Researcher: The target is the C-type lectin domain of rat C-type lectin domain family 2 member D5.

Target sequence: VGNKCFYFNEIPSNWTLSQTLCKEQGAELARFDTEEELNFLRRYKGSSGYWFGLHRESSAHPWKWTDNTEYNNSVSIGGDEKHGFLSDNGFSSGRGYIVRKSICRKPNSY

Starting antibody Fv: VH: QVQLQESGPGLVKPSETLSLTCTVSGYSIANLSYWNWIRQPFGKGLEWMGYILTKSVTEFNPSLKNRVTISRDTSKNQFSLKLSSVTAADTAVYYCARMDYGSEDNYWGQGTTVTVSS VL: DIQMTQSPSSLSASVGDRVTITCRASQDLEKQLNWYQQKPGKAPKLLIYYTDKLVSGVPSRFSGSGSGTDYTFTISSLQPEDIATYFCQQYATQLLTFGGGTKLEIK

Here is the predicted structure of the unmutated complex.
């Protein structure tokens, strides 16, 4: 079972296109269900930031995963922007138009 | 070694469609990469026209008013440009390029001159 | 769209001079900016990517710097073979834009 649910996309793209590219592989921009998953991926990522599956309508709105379920705020998200990326310091927010590498997750049979 | 080469007619009549093909060698076009078209009128600056990233993912310069189509043919290792309804303003050198952002991977064809004239 | 304003549009300098070219963007690029050299009749050649990283084989007299919206390209000691037009290009967004170019001549 291991890591075969997560993929690193090494070609940078904006947040919306990154989600499209994940979907073309039968995946979504990653959500992290456990701290163990997050810590594992932080050790394996490169030095740059990676888009993952959090977004919000504005800084005044709650964060949501790509399936629109609300994020429970178990890890704080730095910054005042509308899209989540994984940095060396944990979760950060960025401007969605900026191109970044991304992490996809193939949905389990939930 | 990655090489790109443009091909197509050098002369196109006004109102017709300009059609160019880029042949890629030394690298598979099916790999995830940004396959671009850029043009340059003589003595002027560079204008990005668009790219194809996957068979269904393209992006185009909005200033070209949806006159641009980019497609690929992985069996021939080629990608192509079509520019509809051309005028004299479309006379330029046309380049194809692989441009993968955030790295030194950057490969251009030698360019092909296209003249729009009756 | 991110607009790129490159200056100057042309420049004459002597061999050995320090040459500086600037690009200003309409939005924050987060350092996602390239510099190209184009010699007459040739395709552009990438010299610098991600603001300040030299492509392998590019002489160390070429450098770049900047952040946010303001970026600078420098030739520390101009050589005769550096006659060319230089372009900046942002790749911070999916809609790529080039600066207008700087034609460099040697006097």
């Amino acid at each position: 079972v291991g890591n075969k649910c997560f993929y690193f996309n090494e070609i940078p793209s904006n947040w919306t296109l990154s989600q499209t590219l994940c979907k073309e592989q039968g995946a979504e921009l990653a959500r992290f269900d456990t701290e163990e998953e997050l810590n594992f991926l932080r050790r394996y990522k490169g030095s740059s930031g990676y888009w993952f599956g959090l977004h919000r309508e504005s800084s005044a709105h709650p964060w949501k995963w790509t399936d629109n379920t609300e994020y429970n705020n178990s890890v704080s998200i730095g910054g005042d922007e509308k899209h989540g990326f994984l940095s060396d310091n944990g979760f950060s927010s960025g401007r969605g138009y900026i191109v970044r590498k991304s992490i996809c997750r193939k949905p389990n049979s939930y | 070694q990655v090489q790109l080469q443009e091909s197509g007619p050098g002369l196109v009549k006004p109102s017709e469609t300009l059609s160019l093909t880029c042949t890629v060698s030394g690298y598979s076009i099916a790999n995830l990469s940004y396959w671009n078209w850029i043009r340059q009128p003589f003595g002027k600056g560079l204008e990005w026209m668009g790219y194809i990233l996957t068979k269904s993912v393209t992006e185009f310069n909005p200033s070209l008013k949806n006159r641009v189509t980019i497609s690929r043919d992985t069996s021939k290792n080629q990608f192509s440009l079509k520019l509809s309804s051309v005028t004299a303003a479309d006379t330029a050198v046309y380049y194809c390029a692989r441009m993968d952002y955030g790295s030194e991977d950057n490969y251009w064809g030698q360019g092909t001159t296209v003249t729009v004239s009756s | 769209d991110i607009q790129m304003t490159q200056s100057p549009s042309s420049l004459s300098a002597s061999v050995g001079d320090r040459v500086t070219i600037t690009c200003r963007a309409s939005q924050d690029l987060e350092k996602q900016l390239n510099w190209y050299q184009q010699k007459p009749g040739k395709a552009p050649k990438l010299l610098i990517y991600y603001t300040d990283k030299l492509v392998s084989g590019v002489p160390s007299r070429f450098s770049g710097s900047g952040s946010g919206t303001d970026y600078t390209f420098t030739i520390s000691s101009l050589q005769p073979e550096d006659i060319a037009t230089y372009f900046c290009q942002q790749y911070a967004t999916q809609l790529l834009t080039f600066g207008g170019g700087t034609k460099l001549e040697i006097k």

Modeller: All structures here are computed, and the binding verdicts drawn from them are predictions too, not measurements.

Researcher: Numbering each chain sequentially, does binding get worse or better with VL D28S?

Modeller: Most likely neither, so the starting design remains the baseline. Asp28, in CDR-L1, lies against the target's Arg95 and forms a salt bridge with it, while serine only grazes that loop. This charge pair appears dispensable here.

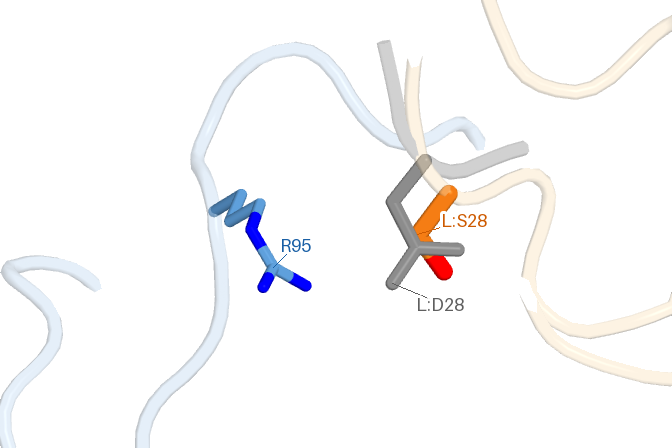
VL D28S beside target Arg95, with the old side chain gray, the new one orange and target residues blue. In every panel, a dashed line is a polar contact in that particular model; the discussion ignores those that don't recur across predictions.

Researcher: True or false: with VH Y34L + VL E30K + VL Y91F, the antibody binds less well than the baseline.

Modeller: True, far less well in the prediction, which finds no reliable pose. In the baseline, VH Tyr34 rests on the target's Ile11 and hydrogen-bonds to its Pro12 backbone. VL Glu30 pairs with target Arg95 and Arg100, and VL Tyr91 brushes target Val99. Leucine cannot make that hydrogen bond and lysine could repel the arginines, so either may contribute.

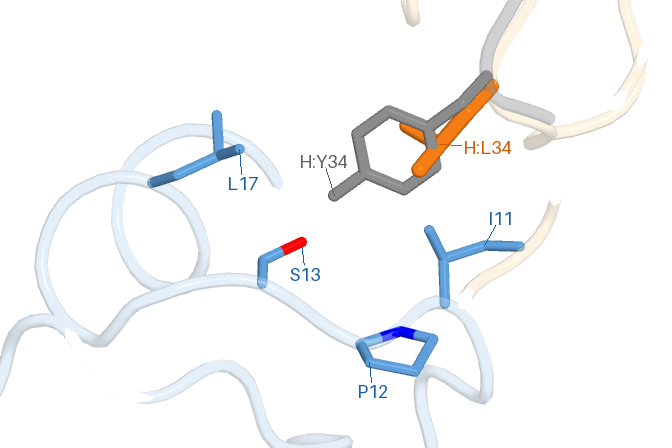
VH Y34L with target Ile11, Pro12, Ser13 and Leu17.

Researcher: My colleague thinks VH T54I + VH Y101F + VL D28R binds more poorly. Is that so?

Modeller: Yes, the prediction agrees, and the pose becomes uncertain. VH Thr54 and Tyr101 have only light contacts, with the target's helix and Pro12 respectively. VL Arg28 would bring positive charge toward target Arg95, perhaps costlier than neutral serine, but no swap is isolated.

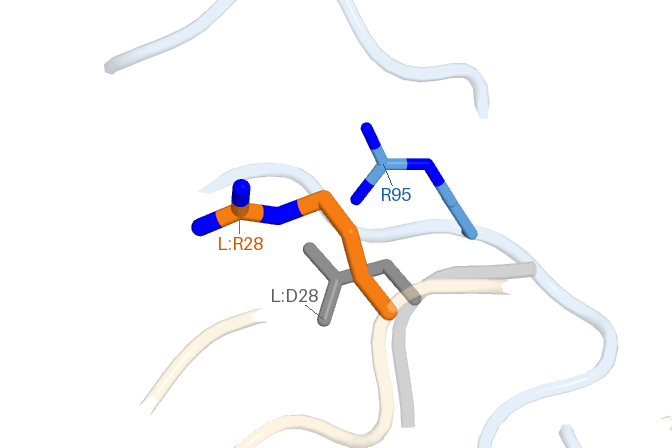
VL D28R beside target Arg95.

Researcher: Does VH L53W + VL E30W + VL Q94I make the antibody stickier?

Modeller: No, it is predicted to be far less sticky, with no dependable pose. VH Leu53 sits against the target's helical Leu17 and Leu21, where tryptophan may be too bulky. The VL swaps also remove the groups behind Glu30's salt bridges and Gln94's hydrogen bond to the target's Asn14 backbone.

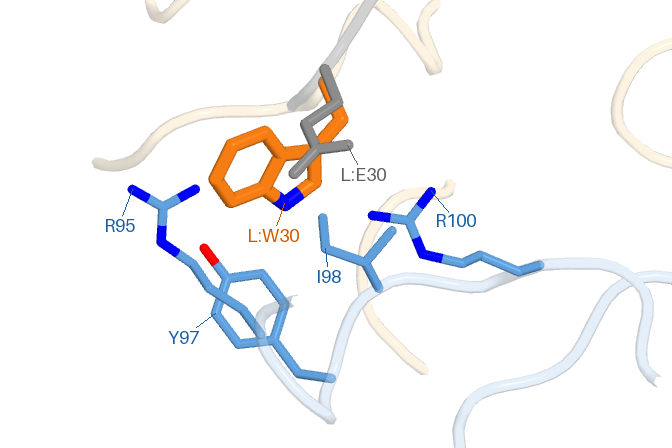
VL E30W, laid onto the earlier design's pose, with target Arg95, Tyr97, Ile98 and Arg100.

Researcher: Is binding worse or better with VH D100S + VH Y101F + VL A92M?

Modeller: Worse, most likely, and the antibody cannot be placed with confidence. The two CDR-H3 residues originally just skim the target's Ile11 and Pro12. VL Ala92 bonds backbone to backbone with target Val99, which methionine could also do, so the contacts leave the loss unexplained.

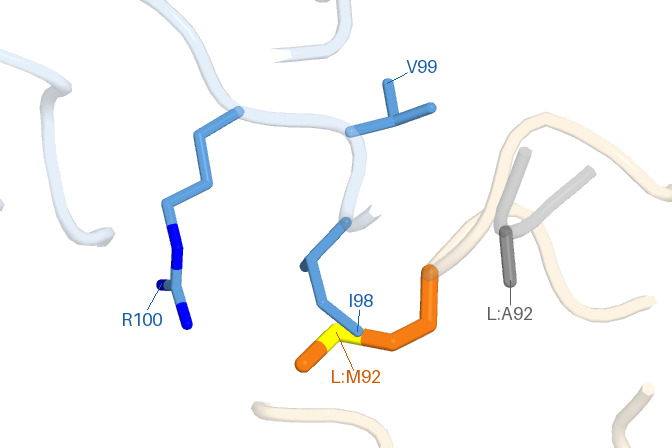
VL A92M with target Ile98, Val99 and Arg100.

Researcher: True or false: VH Y34V + VH S56K + VH D100H weakens binding.

Modeller: True, according to the model, which gives no settled pose. Valine lacks Tyr34's ring and hydroxyl, and Asp100 has little contact to lose. Lysine might seem a good replacement for Ser56, which hydrogen-bonds to the target's Glu24, but any benefit is hidden in this combination.

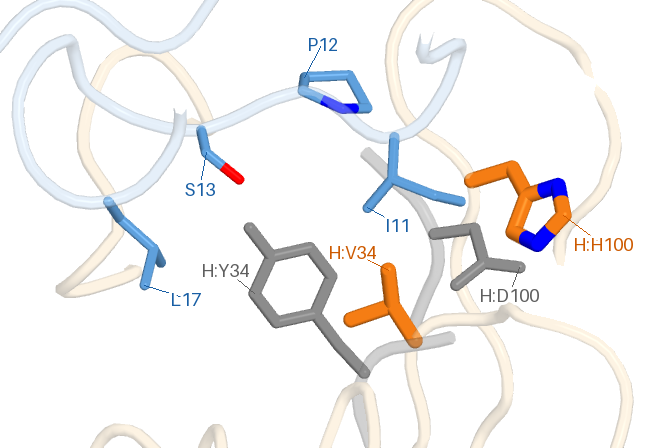
VH Y34V + VH D100H with target Ile11, Pro12, Ser13 and Leu17.

Researcher: Is my colleague right that VH Y51I binds more poorly?

Modeller: Yes, computed binding drops and the pose is unclear. Tyr51, in CDR-H2, makes only glancing contact with the target's Leu17, hardly enough to explain this. Its ring may support the surrounding binding loops.

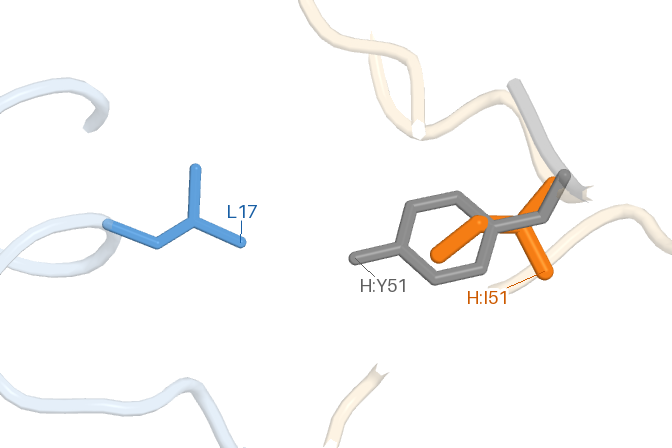
VH Y51I beside target Leu17.

Researcher: Does VL Y91R make it stickier?

Modeller: Yes, stickier in the prediction, and this becomes the baseline. Like tyrosine, arginine at this CDR-L3 position scarcely reaches the target's Val99. Elsewhere, VH Tyr101 settles onto target Pro12 and Val99, and VL Asp28 gains a backbone hydrogen bond to target Tyr97 as VL Gln27 loses its bond to that residue. I infer an indirect effect on how the loops sit.

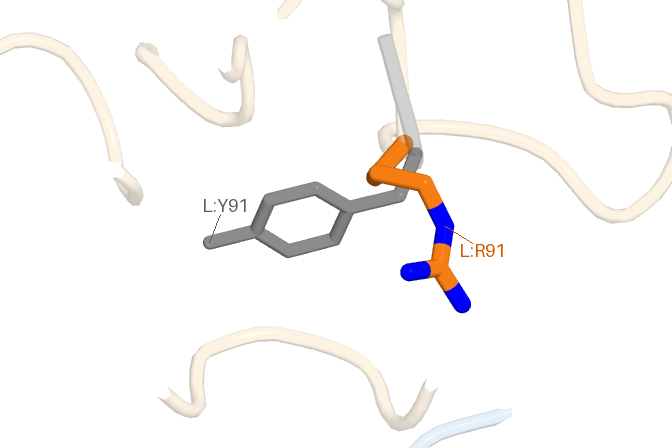
VL Y91R, with no target residue near enough to draw.

Researcher: Which way does binding go with VH Y34I + VH L53V + VL E30I?

Modeller: Far worse, most likely, with no trustworthy pose. The isoleucines cannot supply VH Tyr34's hydrogen bond or VL Glu30's salt bridges, and valine may be too short to reach the target's Leu21 as VH Leu53 does. Hydrophobic character alone seems insufficient across these sites.

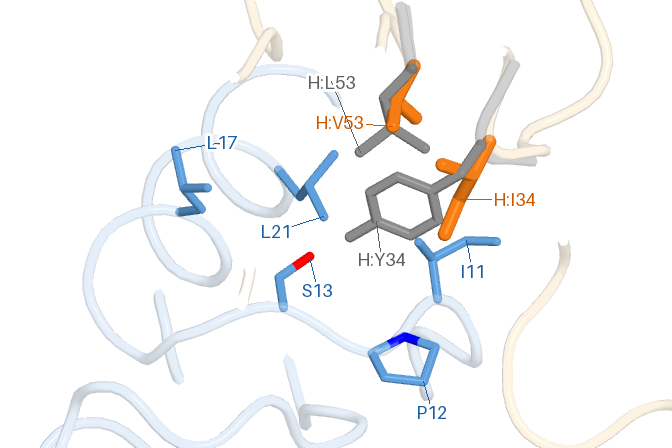
VH Y34I + VH L53V with target Ile11, Pro12, Leu17 and Leu21.

Researcher: True or false: with VH S56T + VH E59D + VL T51A, it no longer matches the baseline.

Modeller: False; it is expected to bind about as well, and the baseline stays. VH Thr56 gives up serine's hydrogen bond to the target's Glu24, while VL Gln94 gains contact with target Val99. The other two positions have no lasting target contact before or after. That hydrogen bond looks expendable.

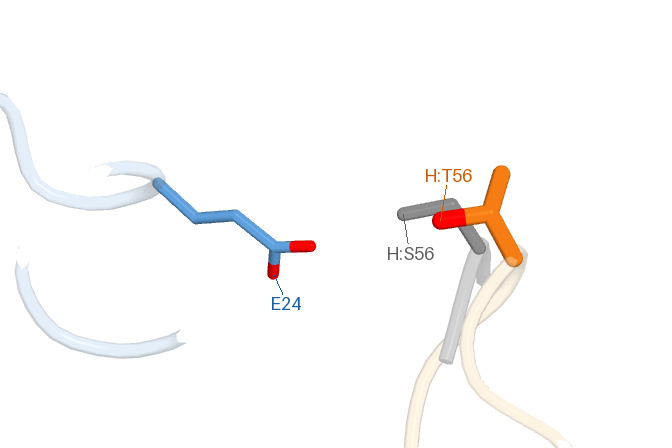
VH S56T beside target Glu24.

Researcher: My colleague expects poorer binding from VH T54H + VH V57I + VL Q32R. Do you?

Modeller: No, it is predicted to bind more strongly, and all three swaps enter the baseline. VH His54 hydrogen-bonds to the target's Glu24, which threonine only brushed, while VH Ser56 loses its bond there. VH Ile57 skims the helix where valine pressed on target Leu17.

VL Arg32 trades glutamine's hydrogen bond to the target's Val99 backbone for packing against Ile98, despite nearing the like-charged target Arg100. VL Gln94 also gains contact with Val99. Histidine's reach and arginine's long aliphatic stem may help, but the credit cannot be divided.

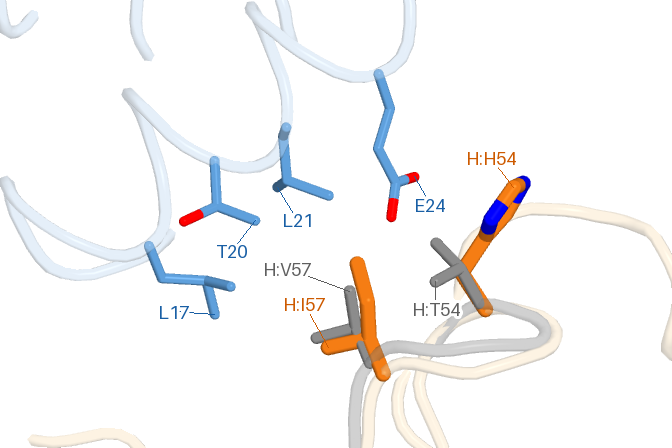
VH V57I + VH T54H with target Leu17, Thr20, Leu21 and Glu24.

Researcher: Is it stickier with VH N31S + VH E59D + VH E104Q?

Modeller: Yes, the model makes it stickier, and the baseline takes all three. None of these positions holds a steady target contact, before or after. The one gain is distant, with framework residue VL Ile2 meeting the target's Tyr97, so the contacts do not show how the swaps help.

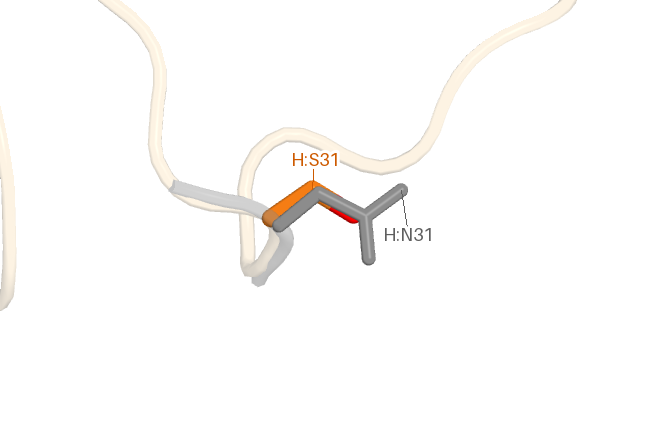
VH N31S, with no target residue near enough to draw.

Researcher: Does VL E30Q + VL A92Y + VL T93I make binding worse or better?

Modeller: Much worse, most likely. Gln30 loses both of glutamate's salt bridges and its contact with the target's Ile98. Tyr92 keeps the backbone bond to target Val99 and adds packing on Ile98, while Ile93 lies on target Tyr97 as threonine did. VL Ile2, Gln27 and Asp28 lose packing on that same loop, though VH His54 gains some on target Glu24. Since glutamine is close to glutamate in shape, the missing charge is a plausible cause, though not an isolated one.

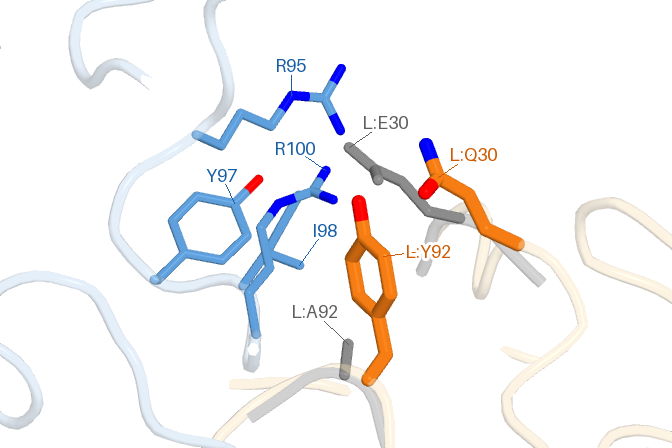
VL A92Y + VL E30Q with target Arg95, Tyr97, Ile98 and Arg100.

Researcher: True or false: VH H54T + VH I57V + VL R91Y falls short of the baseline.

Modeller: True, predicted binding is far weaker with these three starting residues restored. VH Thr54 loses the hydrogen bond to the target's Glu24, while VH Val57 and VL Tyr91 stay marginal contacts. VL Ile2 and Gln27 slip off target Tyr97, and VL Gln94 loses one bond to target Asn14. The reverted positions seem collectively to influence the wider fit.

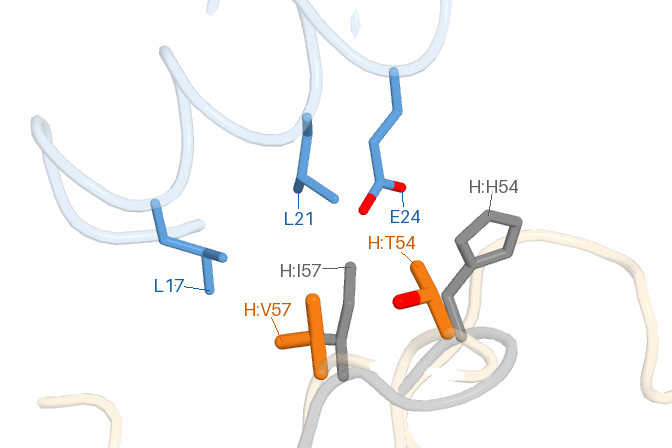
VH I57V + VH H54T with target Leu17, Leu21 and Glu24.

Researcher: Would my colleague be right to call VH Y34F + VH L53M + VL E30T a poorer binder?

Modeller: Yes, far poorer as modelled, and without a convincing pose. Phenylalanine keeps VH Tyr34's ring but not its hydroxyl, and methionine offers a more flexible partner for the target's Leu21. Threonine removes VL Glu30's charge, so this round cannot tell us what the hydroxyl alone is worth.

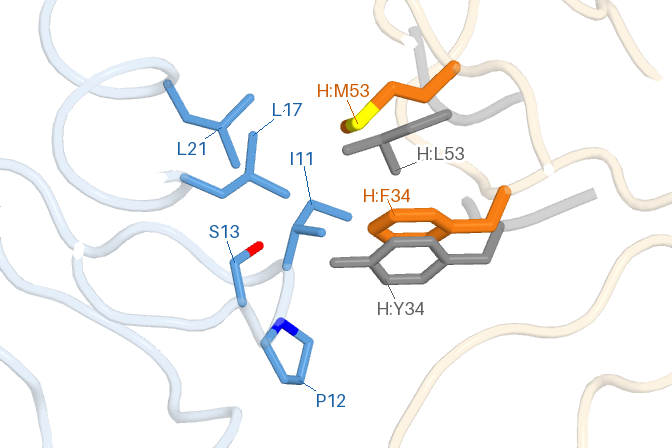
VH Y34F + VH L53M with target Ile11, Pro12, Leu17 and Leu21.

Researcher: Does VH L32V + VH L53M + VL Q94M add stickiness?

Modeller: No, it is computed to be less sticky. VH Val32 and Met53 preserve the leucines' contacts with target Ile11 and Leu21. VL Met94 covers the target's Ser13, Asn14, Leu17 and Val99 as glutamine does, but loses both hydrogen bonds to Asn14, and VL Ile2 leaves target Tyr97. This suggests that filling the space cannot replace glutamine's amide.

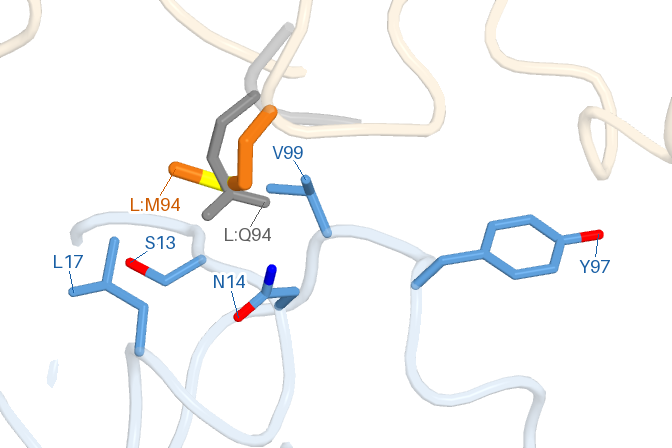
VL Q94M with target Ser13, Asn14, Leu17, Tyr97 and Val99.

Researcher: Is binding worse or better with VL D28R + VL E30K + VL Q94I?

Modeller: Far worse, most likely. Arg28 keeps the backbone bond to the target's Tyr97 but faces Arg95 with a like charge. Lys30 loses both salt bridges and only grazes target Ile98, and Ile94 drops the hydrogen bonds to target Asn14. VL Ile2 also loses its contact, though VH Tyr34 gains one with target Leu17. Charge reversal and lost hydrogen bonds could both contribute.

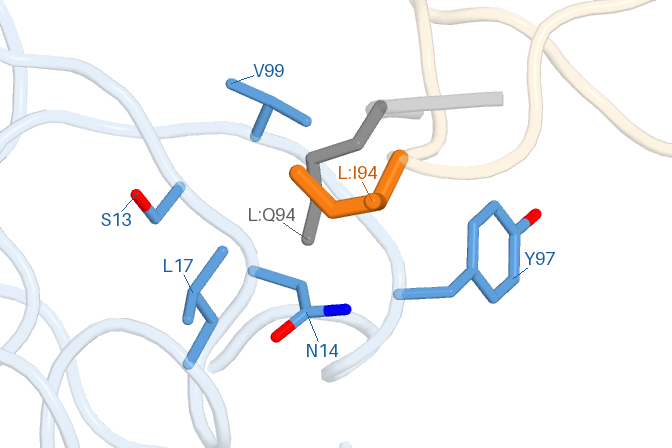
VL Q94I with target Ser13, Asn14, Leu17, Tyr97 and Val99.

Researcher: Which design is best overall?

Modeller: The baseline from round 12, carrying VH N31S + T54H + V57I + E59D + E104Q and VL Q32R + Y91R. It is predicted to bind far better than the start, with moderate confidence in the interface.

Its sequence: VH: QVQLQESGPGLVKPSETLSLTCTVSGYSIASLSYWNWIRQPFGKGLEWMGYILHKSITDFNPSLKNRVTISRDTSKNQFSLKLSSVTAADTAVYYCARMDYGSQDNYWGQGTTVTVSS VL: DIQMTQSPSSLSASVGDRVTITCRASQDLEKRLNWYQQKPGKAPKLLIYYTDKLVSGVPSRFSGSGSGTDYTFTISSLQPEDIATYFCQQRATQLLTFGGGTKLEIK

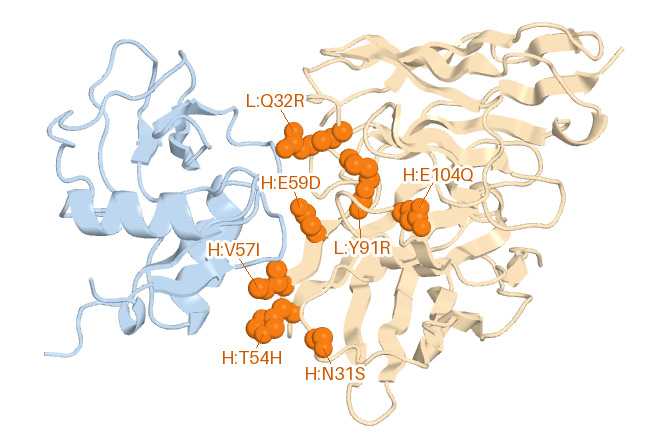
The whole final complex, with the target pale blue, the antibody pale orange and side chains that differ from the start as orange spheres.

Researcher: What does this target want from a binder?

Modeller: The predictions favor an acid at VL 30 between the target's Arg95 and Arg100, glutamine at VL 94 bonding to target Asn14, and tyrosine at VH 34 against target Ile11 and Pro12. Every variant replacing one of these fares worse, though always with other swaps present.

They also favor leucines at VH 32 and 53 for target Ile11 and Leu21, histidine at VH 54 for target Glu24, and VH Tyr101 over target Pro12 and Val99. Along the target's Tyr97 to Val99 loop, VL Ile2, Gln27, Arg32 and Thr93 supply packing, and VL Ala92 a backbone bond. Single swaps support VL Arg91 and VH Tyr51 despite their scant contact.

The predictions argue against positive charge at VL 28 or 30, and against exchanging the key hydrogen-bonding side chains for purely hydrophobic ones.